Designing a Minibinder for Septicolysin

A tryptophan, the bulkiest of the amino acids, sits on a helix of the bacterial protein Septicolysin, in a site that also holds leucines, arginines and a glutamate.

Target sequence: MKLAEALVLRSDMKKQLAQLRNRLKRSAIVQEGDQPPENPEILLREVEELLRQYRQLMVRINRTNLESRLPDGRTLTEALAERDVLDLHHSIISDLAAAASERFDRYGRAEIRRLPTVEAAALYRQLDRIARQRRELDTLIQATNWATDLQE

Starting binder sequence: SREEKFRNLASALKDPEFAALFVAVLSRSGDPEEQAARRAKLDAMVRERFGGISYDEMLAALQ

Modelled complex:
């Protein structure tokens, strides 16, 4: 299967585990004389088997990310880390822009002025550049995921 | 569909010229004129391969 398909399968397994968790919780306790909607022992066996498959899939995905390269020569692991850093950078600049836009003088009519230390327009231009970089990198990562076979 | 667009892009990246140009655009290296020329050429190649949509439209569709 392709790495992209394996990532979807991993997400589907997480959803199935969440559904099994909820089904177990609904069958955990009953009124005296009643039976649970489902047999908890059967559900637990399903959970254990799915967890085993999920663990194996996570290892194969991580190995594939370490050993596969983007067209620019970086591993998928390196590219994923850069994407995460771009998200963090964007968040930091976004918080700075918000902080620089809130003025303390709104509460005080004193003659003491509060001034931003940064130009807001420059921050918004930087946010646009980071967002575009992230979008382009993510596009390349996802295309690479479709071009890459999942390793054993 | 989004999946079909990613598969088409993966196929396009098998072309060494397309791949090198995509990577060059992402690197943002060179002066502004070089960067603008690369983006224009990439946009033209995307329009040919993706049914006339622009590079920016392709990025938005894949987001």
């Amino acid at each position: 299967m392709k790495l992209a398909e394996a990532l979807v399968l991993r997400s589907d397994m997480k959803k199935q585990l969440a559904q099994l968790r909820n089904r177990l919780k609904r069958s955990a306790i009953v009124q005296e004389g009643d039976q649970p909607p489902e047999n908890p022992e059967i559900l637990l066996r399903e959970v254990e088997e799915l967890l085993r498959q999920y663990r194996q899939l996570m290892v194969r995905i991580n190995r594939t990310n370490l050993e596969s390269r983007l067209p620019d020569g970086r591993t998928l692991t390196e590219a994923l880390a850069e994407r995460d850093v771009l998200d963090l950078h964007h968040s930091i600049i976004s918080d700075l822009a918000a902080a620089a836009s809130e003025r303390f003088d709104r509460y005080g009519r004193a003659e003491i002025r509060r001034l931003p230390t940064v130009e807001a327009a420059a921050l918004y231009r930087q946010l646009d550049r980071i967002a575009r970089q992230r979008r382009e990198l993510d596009t390349l990562i996802q295309a690479t995921n479709w071009a890459t076979d999942l390793q054993e | 569909s989004r999946e079909e667009k990613f598969r088409n892009l993966a196929s396009a990246l098998k072309d060494p010229e397309f791949a090198a140009l995509f990577v060059a655009v992402l690197s943002r290296s060179g002066d502004p004129e070089e960067q603008a020329a690369r983006r224009a050429k990439l946009d033209a190649m995307v329009r040919e391969r993706f049914g006339g949509i622009s590079y920016d439209e392709m990025l938005a569709a894949l987001q």

All structures and binding effects described here are computed, not measured. Each variant is made from the incumbent, the best design so far, and compared with it. Mutations carry forward only when a variant becomes the incumbent. Residues belong to the binder unless labelled as the target's.

Problem: R2 grazes target Q142, L13 rests on target L140, and L62 brushes target T139. What follows from R to A at position 2, L to D at position 13 and L to I at position 62?

Solution: The mutations are predicted to destabilize the complex greatly, and no reliable binding arrangement emerges. A charge beside hydrophobic target L140 is a plausible cause, though it is not tested alone.

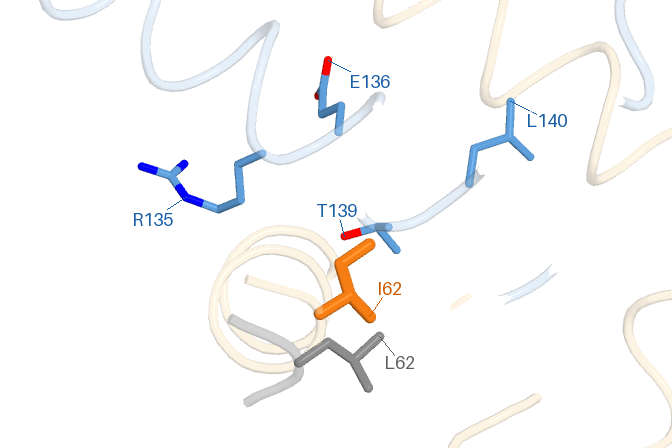
L to I at position 62, overlaid on the earlier pose near target T139, with the old side chain gray, the new orange and target residues blue. Here and below, any dashes link polar atoms that lie close in one sampled model; the description keeps to bonds found in a majority of the models.

Problem: F22, in helix 2, lies against target L140. What does F to Y at position 22 do?

Solution: It is predicted to stabilize the complex, and this variant becomes the incumbent. Y22 keeps that contact and hydrogen-bonds to the backbone of target E136, so the added hydroxyl probably anchors the ring. L26 shifts from target L140 to target L137.

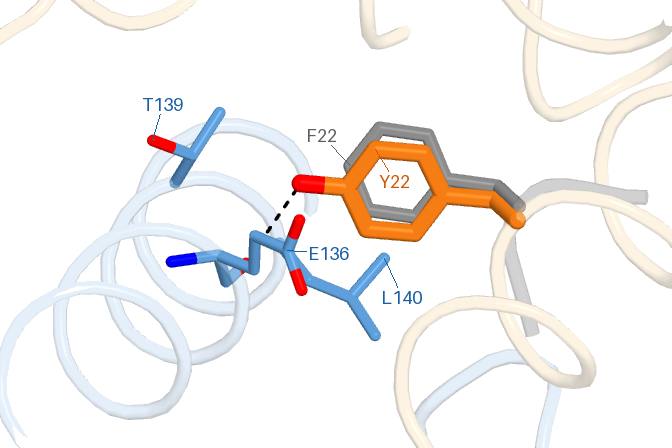
F to Y at position 22, with target E136 and L140.

Problem: L13 touches target L140, while R39 sits near target R132 and D56 forms a salt bridge with it. How does a variant fare with L to W at position 13, R to D at position 39 and D to E at position 56?

Solution: Strong destabilization is predicted. W13 reaches target P71, L140 and A143, E56 keeps the bridge, and D39 has no lasting partner. Y22 loses its hydrogen bond, perhaps because the bulky tryptophan displaces it.

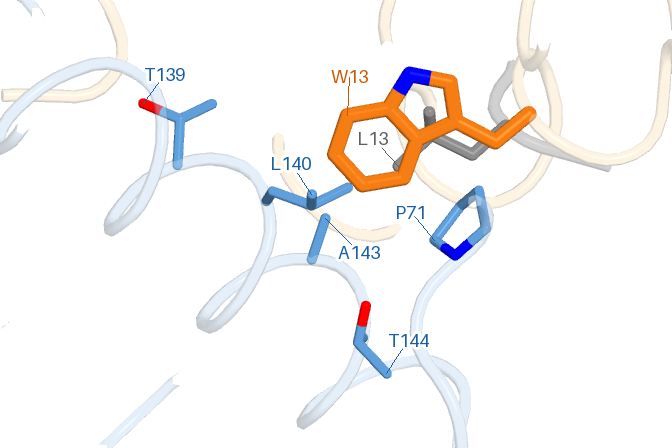
L to W at position 13, with target P71, L140 and A143.

Problem: F6, in helix 1, covers target T139, Q142 and W146. What about F to L at position 6?

Solution: Predicted stability is essentially unchanged, so the incumbent stays. Leucine still meets target Q142 and W146, suggesting that an aromatic ring is dispensable here.

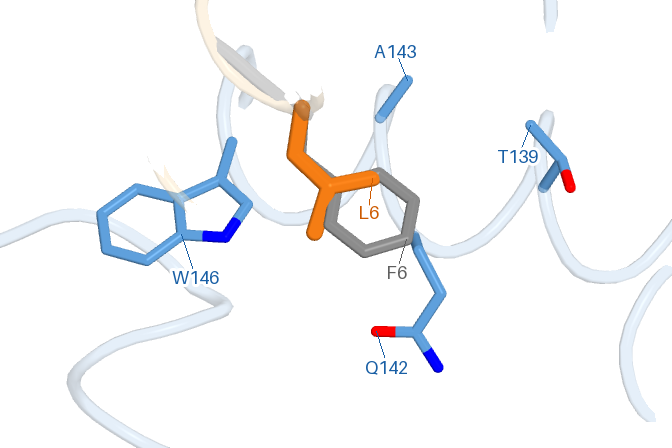
F to L at position 6, with target Q142 and W146.

Problem: In the incumbent, R2 hydrogen-bonds to target Q142. What is the effect of R to K at position 2?

Solution: The complex is predicted to be about as stable, and the mutation is not kept. Lysine loses the bond, which apparently contributes little.

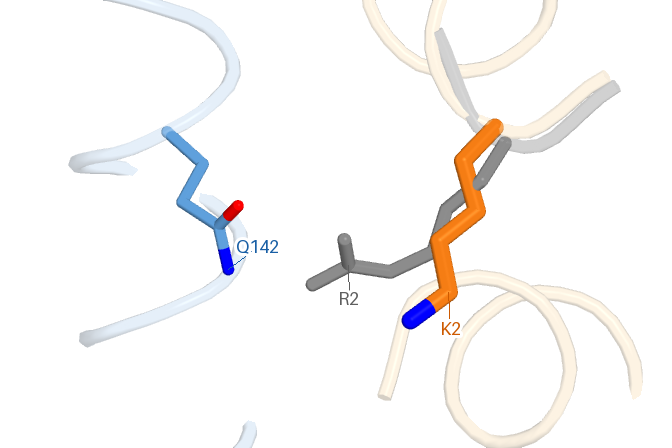
R to K at position 2, with target Q142.

Problem: D56, in helix 4, pairs with target R132. What happens with D to S at position 56?

Solution: This mutation is predicted to destabilize the complex severely. Neutral serine cannot replace the salt bridge, and the Y22 hydrogen bond also disappears. The charge pair likely helps seat the binder.

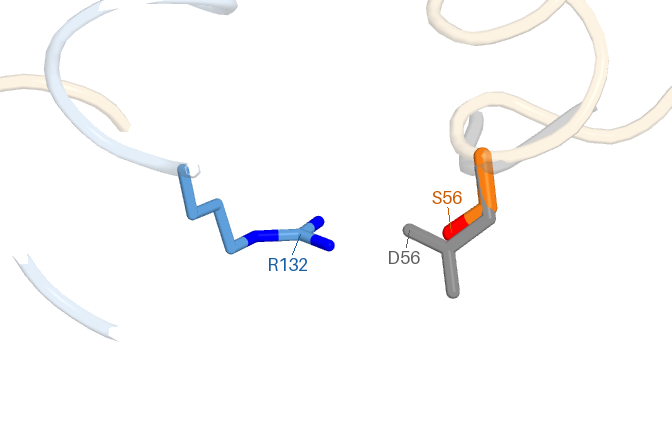
D to S at position 56, with target R132.

Problem: L59, also in helix 4, lies across target R135, E136 and T139. How does L to S at position 59 compare?

Solution: The prediction is a destabilized complex. Serine makes no steady contact, and L13 leaves target L140. The small polar side chain probably cannot cover the surface that leucine buries.

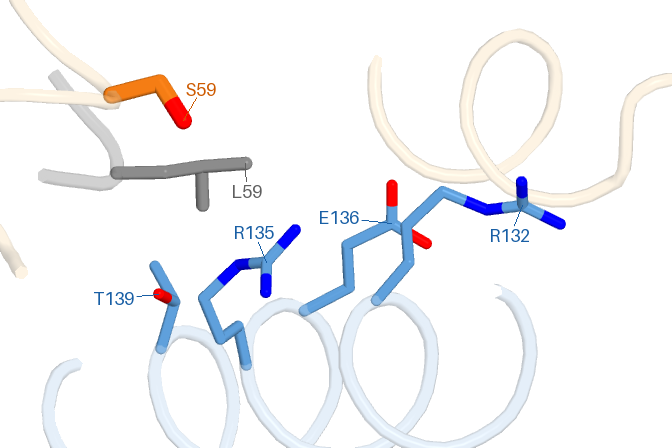
L to S at position 59, with target R135, E136 and T139.

Problem: S27 has no regular partner, loop residue R28 pairs with target E136 but lies near positive target R132, and L62 skims target T139 and Q142. What results from S to H at position 27, R to E at position 28 and L to A at position 62?

Solution: Together they are predicted to stabilize the complex, giving a new incumbent. H27 hydrogen-bonds to target D72, while E28 forms a salt bridge with target R129 and a hydrogen bond with target Q133. A62 settles on target T139, its backbone bonding to target Q142, and R39 now pairs with target E136. Better charge matching and a closer fit may both contribute.

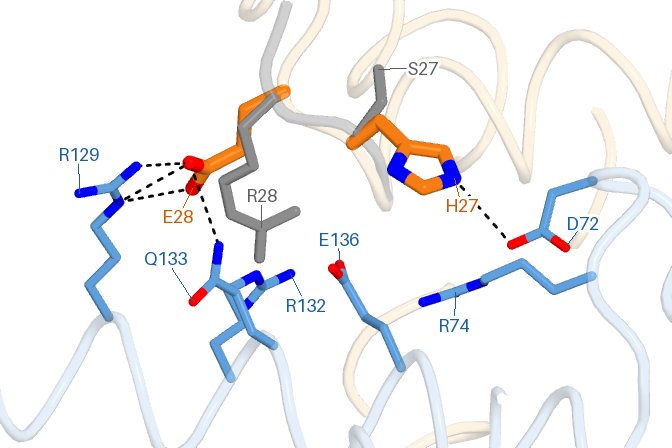
R to E at position 28 and S to H at position 27, with target D72, R129 and Q133.

Problem: L26 contacts target E136 and L137, E28 engages target R129 and Q133, and Q63 leans on target R135. What do L to A at position 26, E to G at position 28 and Q to R at position 63 produce?

Solution: They are predicted to destabilize the complex sharply. A26 retains only target E136, while G28 and R63 lose their partners. The lost packing and salt bridge probably add up.

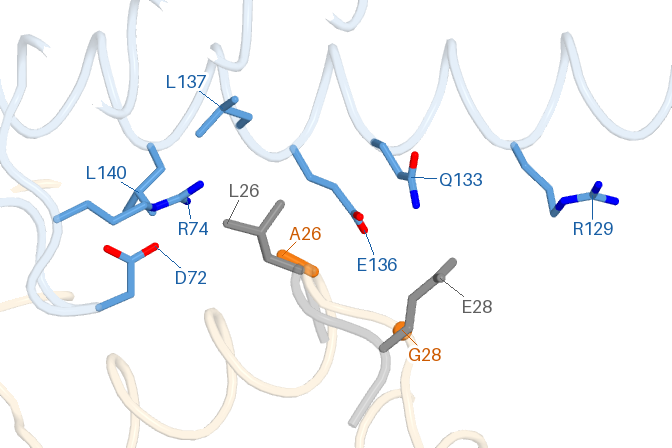
L to A at position 26 and E to G at position 28, with target R129, E136 and L137.

Problem: R7, in helix 1, lies against target W146. What does R to F at position 7 do?

Solution: Severe destabilization is predicted, and the binder cannot be placed with confidence. Arginine can interact favorably with a tryptophan ring, but the contacts do not explain so large a loss.

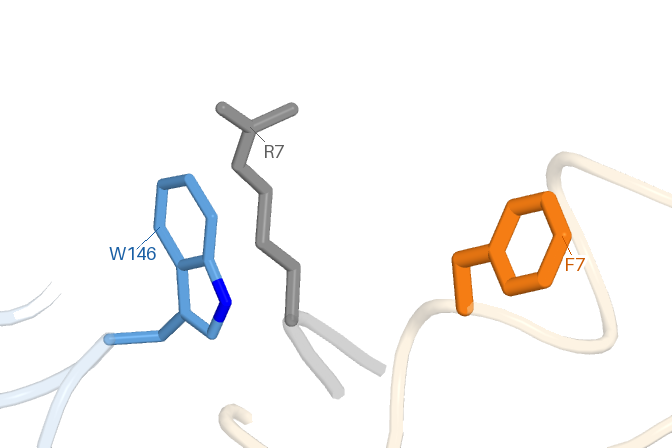
R to F at position 7, overlaid on the earlier pose beside target W146.

Problem: R2 bonds to target Q142, F6 covers target T139, Q142, A143 and W146, and loop residue D31 has no steady contact. What comes of R to K at position 2, F to L at position 6 and D to T at position 31?

Solution: The combination is predicted to stabilize the complex and becomes the incumbent. K2 only grazes target Q142, L6 meets target Q142 and W146, and T31 stays unengaged. The first two mutations were individually neutral in an earlier incumbent, and the contacts leave this gain unexplained.

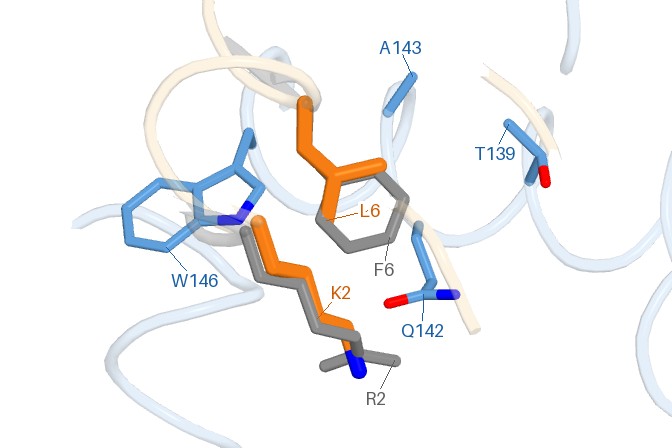
F to L at position 6 and R to K at position 2, with target Q142 and W146.

Problem: Y22 engages target E136 and L140, E28 pairs with target R129, and A62 meets target T139 and Q142. How does the complex respond to Y to I at position 22, E to A at position 28 and A to Q at position 62?

Solution: It is predicted to be greatly destabilized, with no dependable pose. Removing the tyrosine hydroxyl, removing the charge and crowding position 62 could each be responsible.

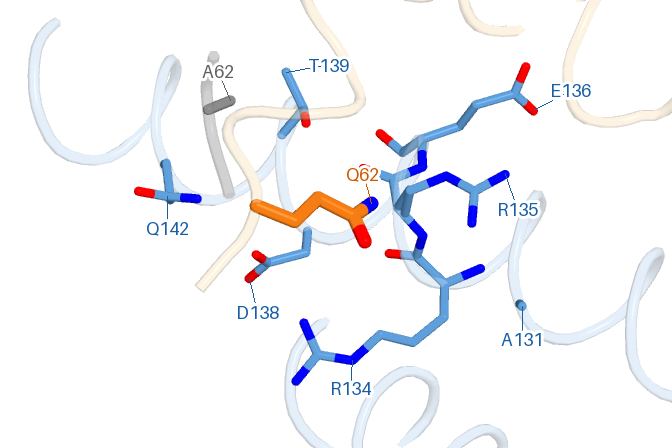
A to Q at position 62, overlaid on the earlier pose near target T139 and Q142.

Problem: E3 touches target W146, L13 touches target L140, and H27 bonds to target D72. What about E to K at position 3, L to Y at position 13 and H to Y at position 27?

Solution: The variant is predicted to destabilize the complex strongly. Yet K3 keeps its contact, Y13 adds target P71 and A143, and Y27 trades target D72 for hydrogen bonds to target R74 and E82. The larger rings may fit poorly despite touching more.

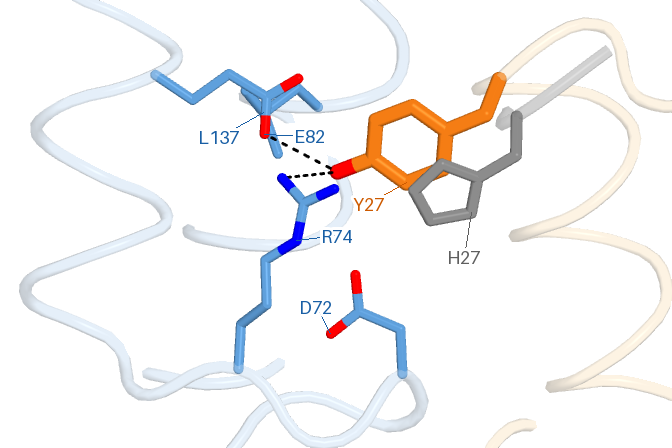
H to Y at position 27, with target D72, R74 and E82.

Problem: L6 rests on target Q142 and W146, E28 pairs with target R129, and A62 meets target T139 and Q142. What follows from L to M at position 6, E to D at position 28 and A to K at position 62?

Solution: Destabilization is predicted. M6 adds target T139, but D28 and K62 disengage and H27 loses its hydrogen bond. Aspartate may be too short to reach target R129.

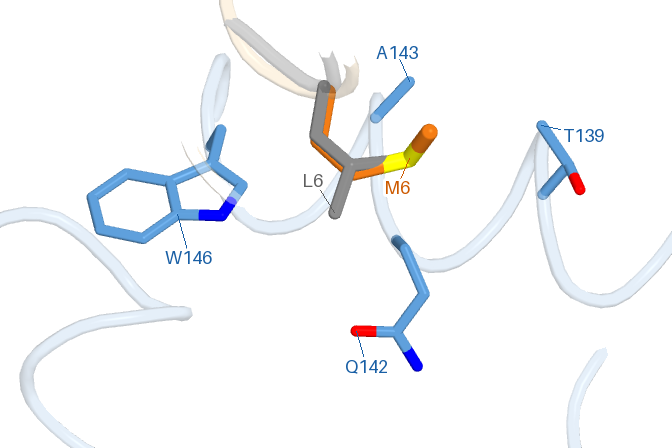
L to M at position 6, with target T139, Q142 and W146.

Problem: E3 contacts target W146, V23 sits on target loop residues P71 and D72, and E28 pairs with target R129. What happens with E to R at position 3, V to E at position 23 and E to R at position 28?

Solution: A large destabilization is predicted. R3 keeps its contact, but E23 lies beside negative target D72. R28 approaches positive target R132 and takes target E136 from R39. Repulsion between like charges is a likely contributor.

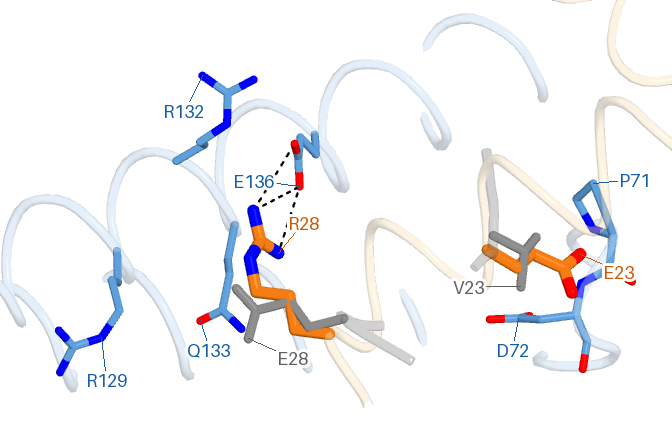
V to E at position 23 and E to R at position 28, with target D72, R132 and E136.

Problem: L9 touches target A143, H27 bonds to target D72, and Y55 bonds to target E136. How does a variant fare with L to I at position 9, H to W at position 27 and Y to K at position 55?

Solution: It is predicted to destabilize the complex greatly. The binder shifts, I9 scarcely reaches target A143, and W27 and K55 find no steady partners. Losing both hydrogen bonds may let the binder slip.

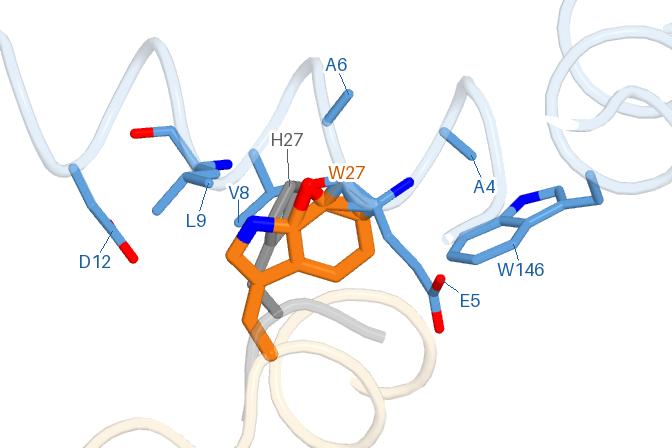
H to W at position 27, with the old binder overlaid on the new pose near target E5, V8 and W146.

Problem: L9 touches target A143, H27 bonds to target D72, and L59 covers target E136 and T139. What results from L to V at position 9, H to N at position 27 and L to N at position 59?

Solution: These mutations are predicted to destabilize the complex. V9 adds target T139 and N59 hydrogen-bonds to it, but N27 merely brushes target D72 and R74. The new bond seemingly cannot offset losing histidine's bond and leucine's hydrophobic surface.

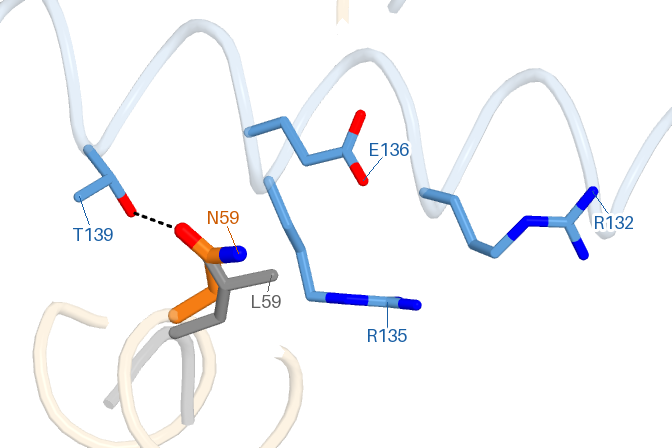
L to N at position 59, with target E136 and T139.

Problem: E3 lies on target W146, H27 bonds to target D72, and Q35, in helix 3, has no regular partner. What do E to R at position 3, H to S at position 27 and Q to R at position 35 do?

Solution: The complex is predicted to be destabilized. R3 gains a salt bridge with target E5, but S27 and R35 are unengaged, and E28 loses target R129. The losses probably outweigh the gain.

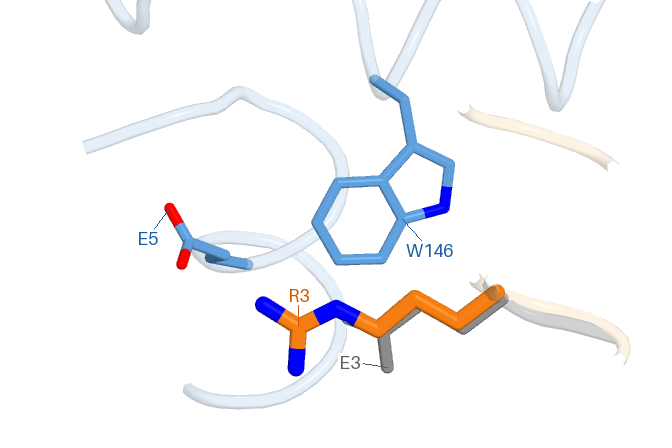
E to R at position 3, with target E5 and W146.

Problem: K2 grazes target Q142, R7 lies on target W146, and A10 skims target A143, W146 and A147. What comes of K to A at position 2, R to S at position 7 and A to I at position 10?

Solution: The prediction is severe destabilization. I10 presses on target Q142 and A143, while A2, E3, S7 and A62 are left without their contacts. Losing arginine and adding bulk may unseat helix 1.

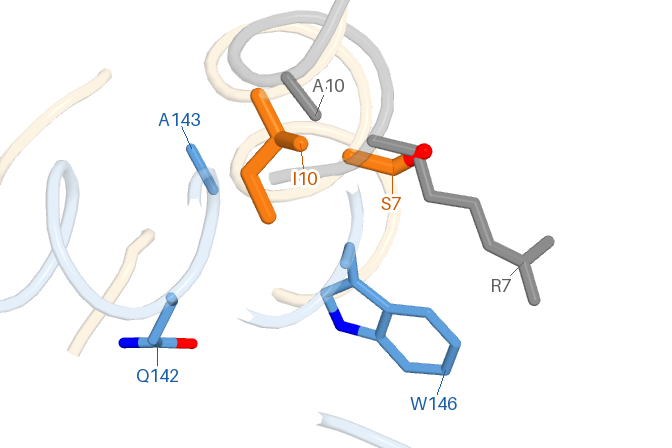
A to I at position 10 and R to S at position 7, with the old binder overlaid on the new pose near target A143 and W146.

The best design is the last incumbent, predicted to form a far more stable complex than the starting binder. It carries K2, L6, Y22, H27, E28, T31 and A62.

Final sequence: SKEEKLRNLASALKDPEFAALYVAVLHESGTPEEQAARRAKLDAMVRERFGGISYDEMLAAAQ

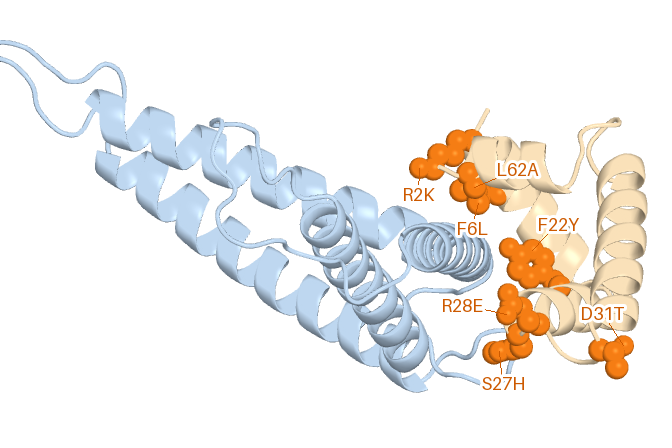
The final complex, with the target pale blue, the binder pale orange and side chains that differ from the start as orange spheres.

For this target, the predictions favor hydrophobic packing bordered by matched charges and hydrogen bonds. Single mutations give the clearest support: tyrosine at position 22 for target L140 and the backbone of target E136, an acid at position 56 for target R132, leucine at position 59 over target E136 and T139, and arginine rather than phenylalanine at position 7 against target W146. Position 6 accepts leucine or phenylalanine.

With less certainty, because the mutations come in groups, the predictions favor aliphatic residues at positions 13, 23 and 26, histidine at position 27 for target D72, glutamate at position 28 for target R129, tyrosine at position 55 for target E136, and a small residue at position 62. They disfavor a charge or large ring at position 13, an acid beside target D72, and a positive charge at position 28 near target R132.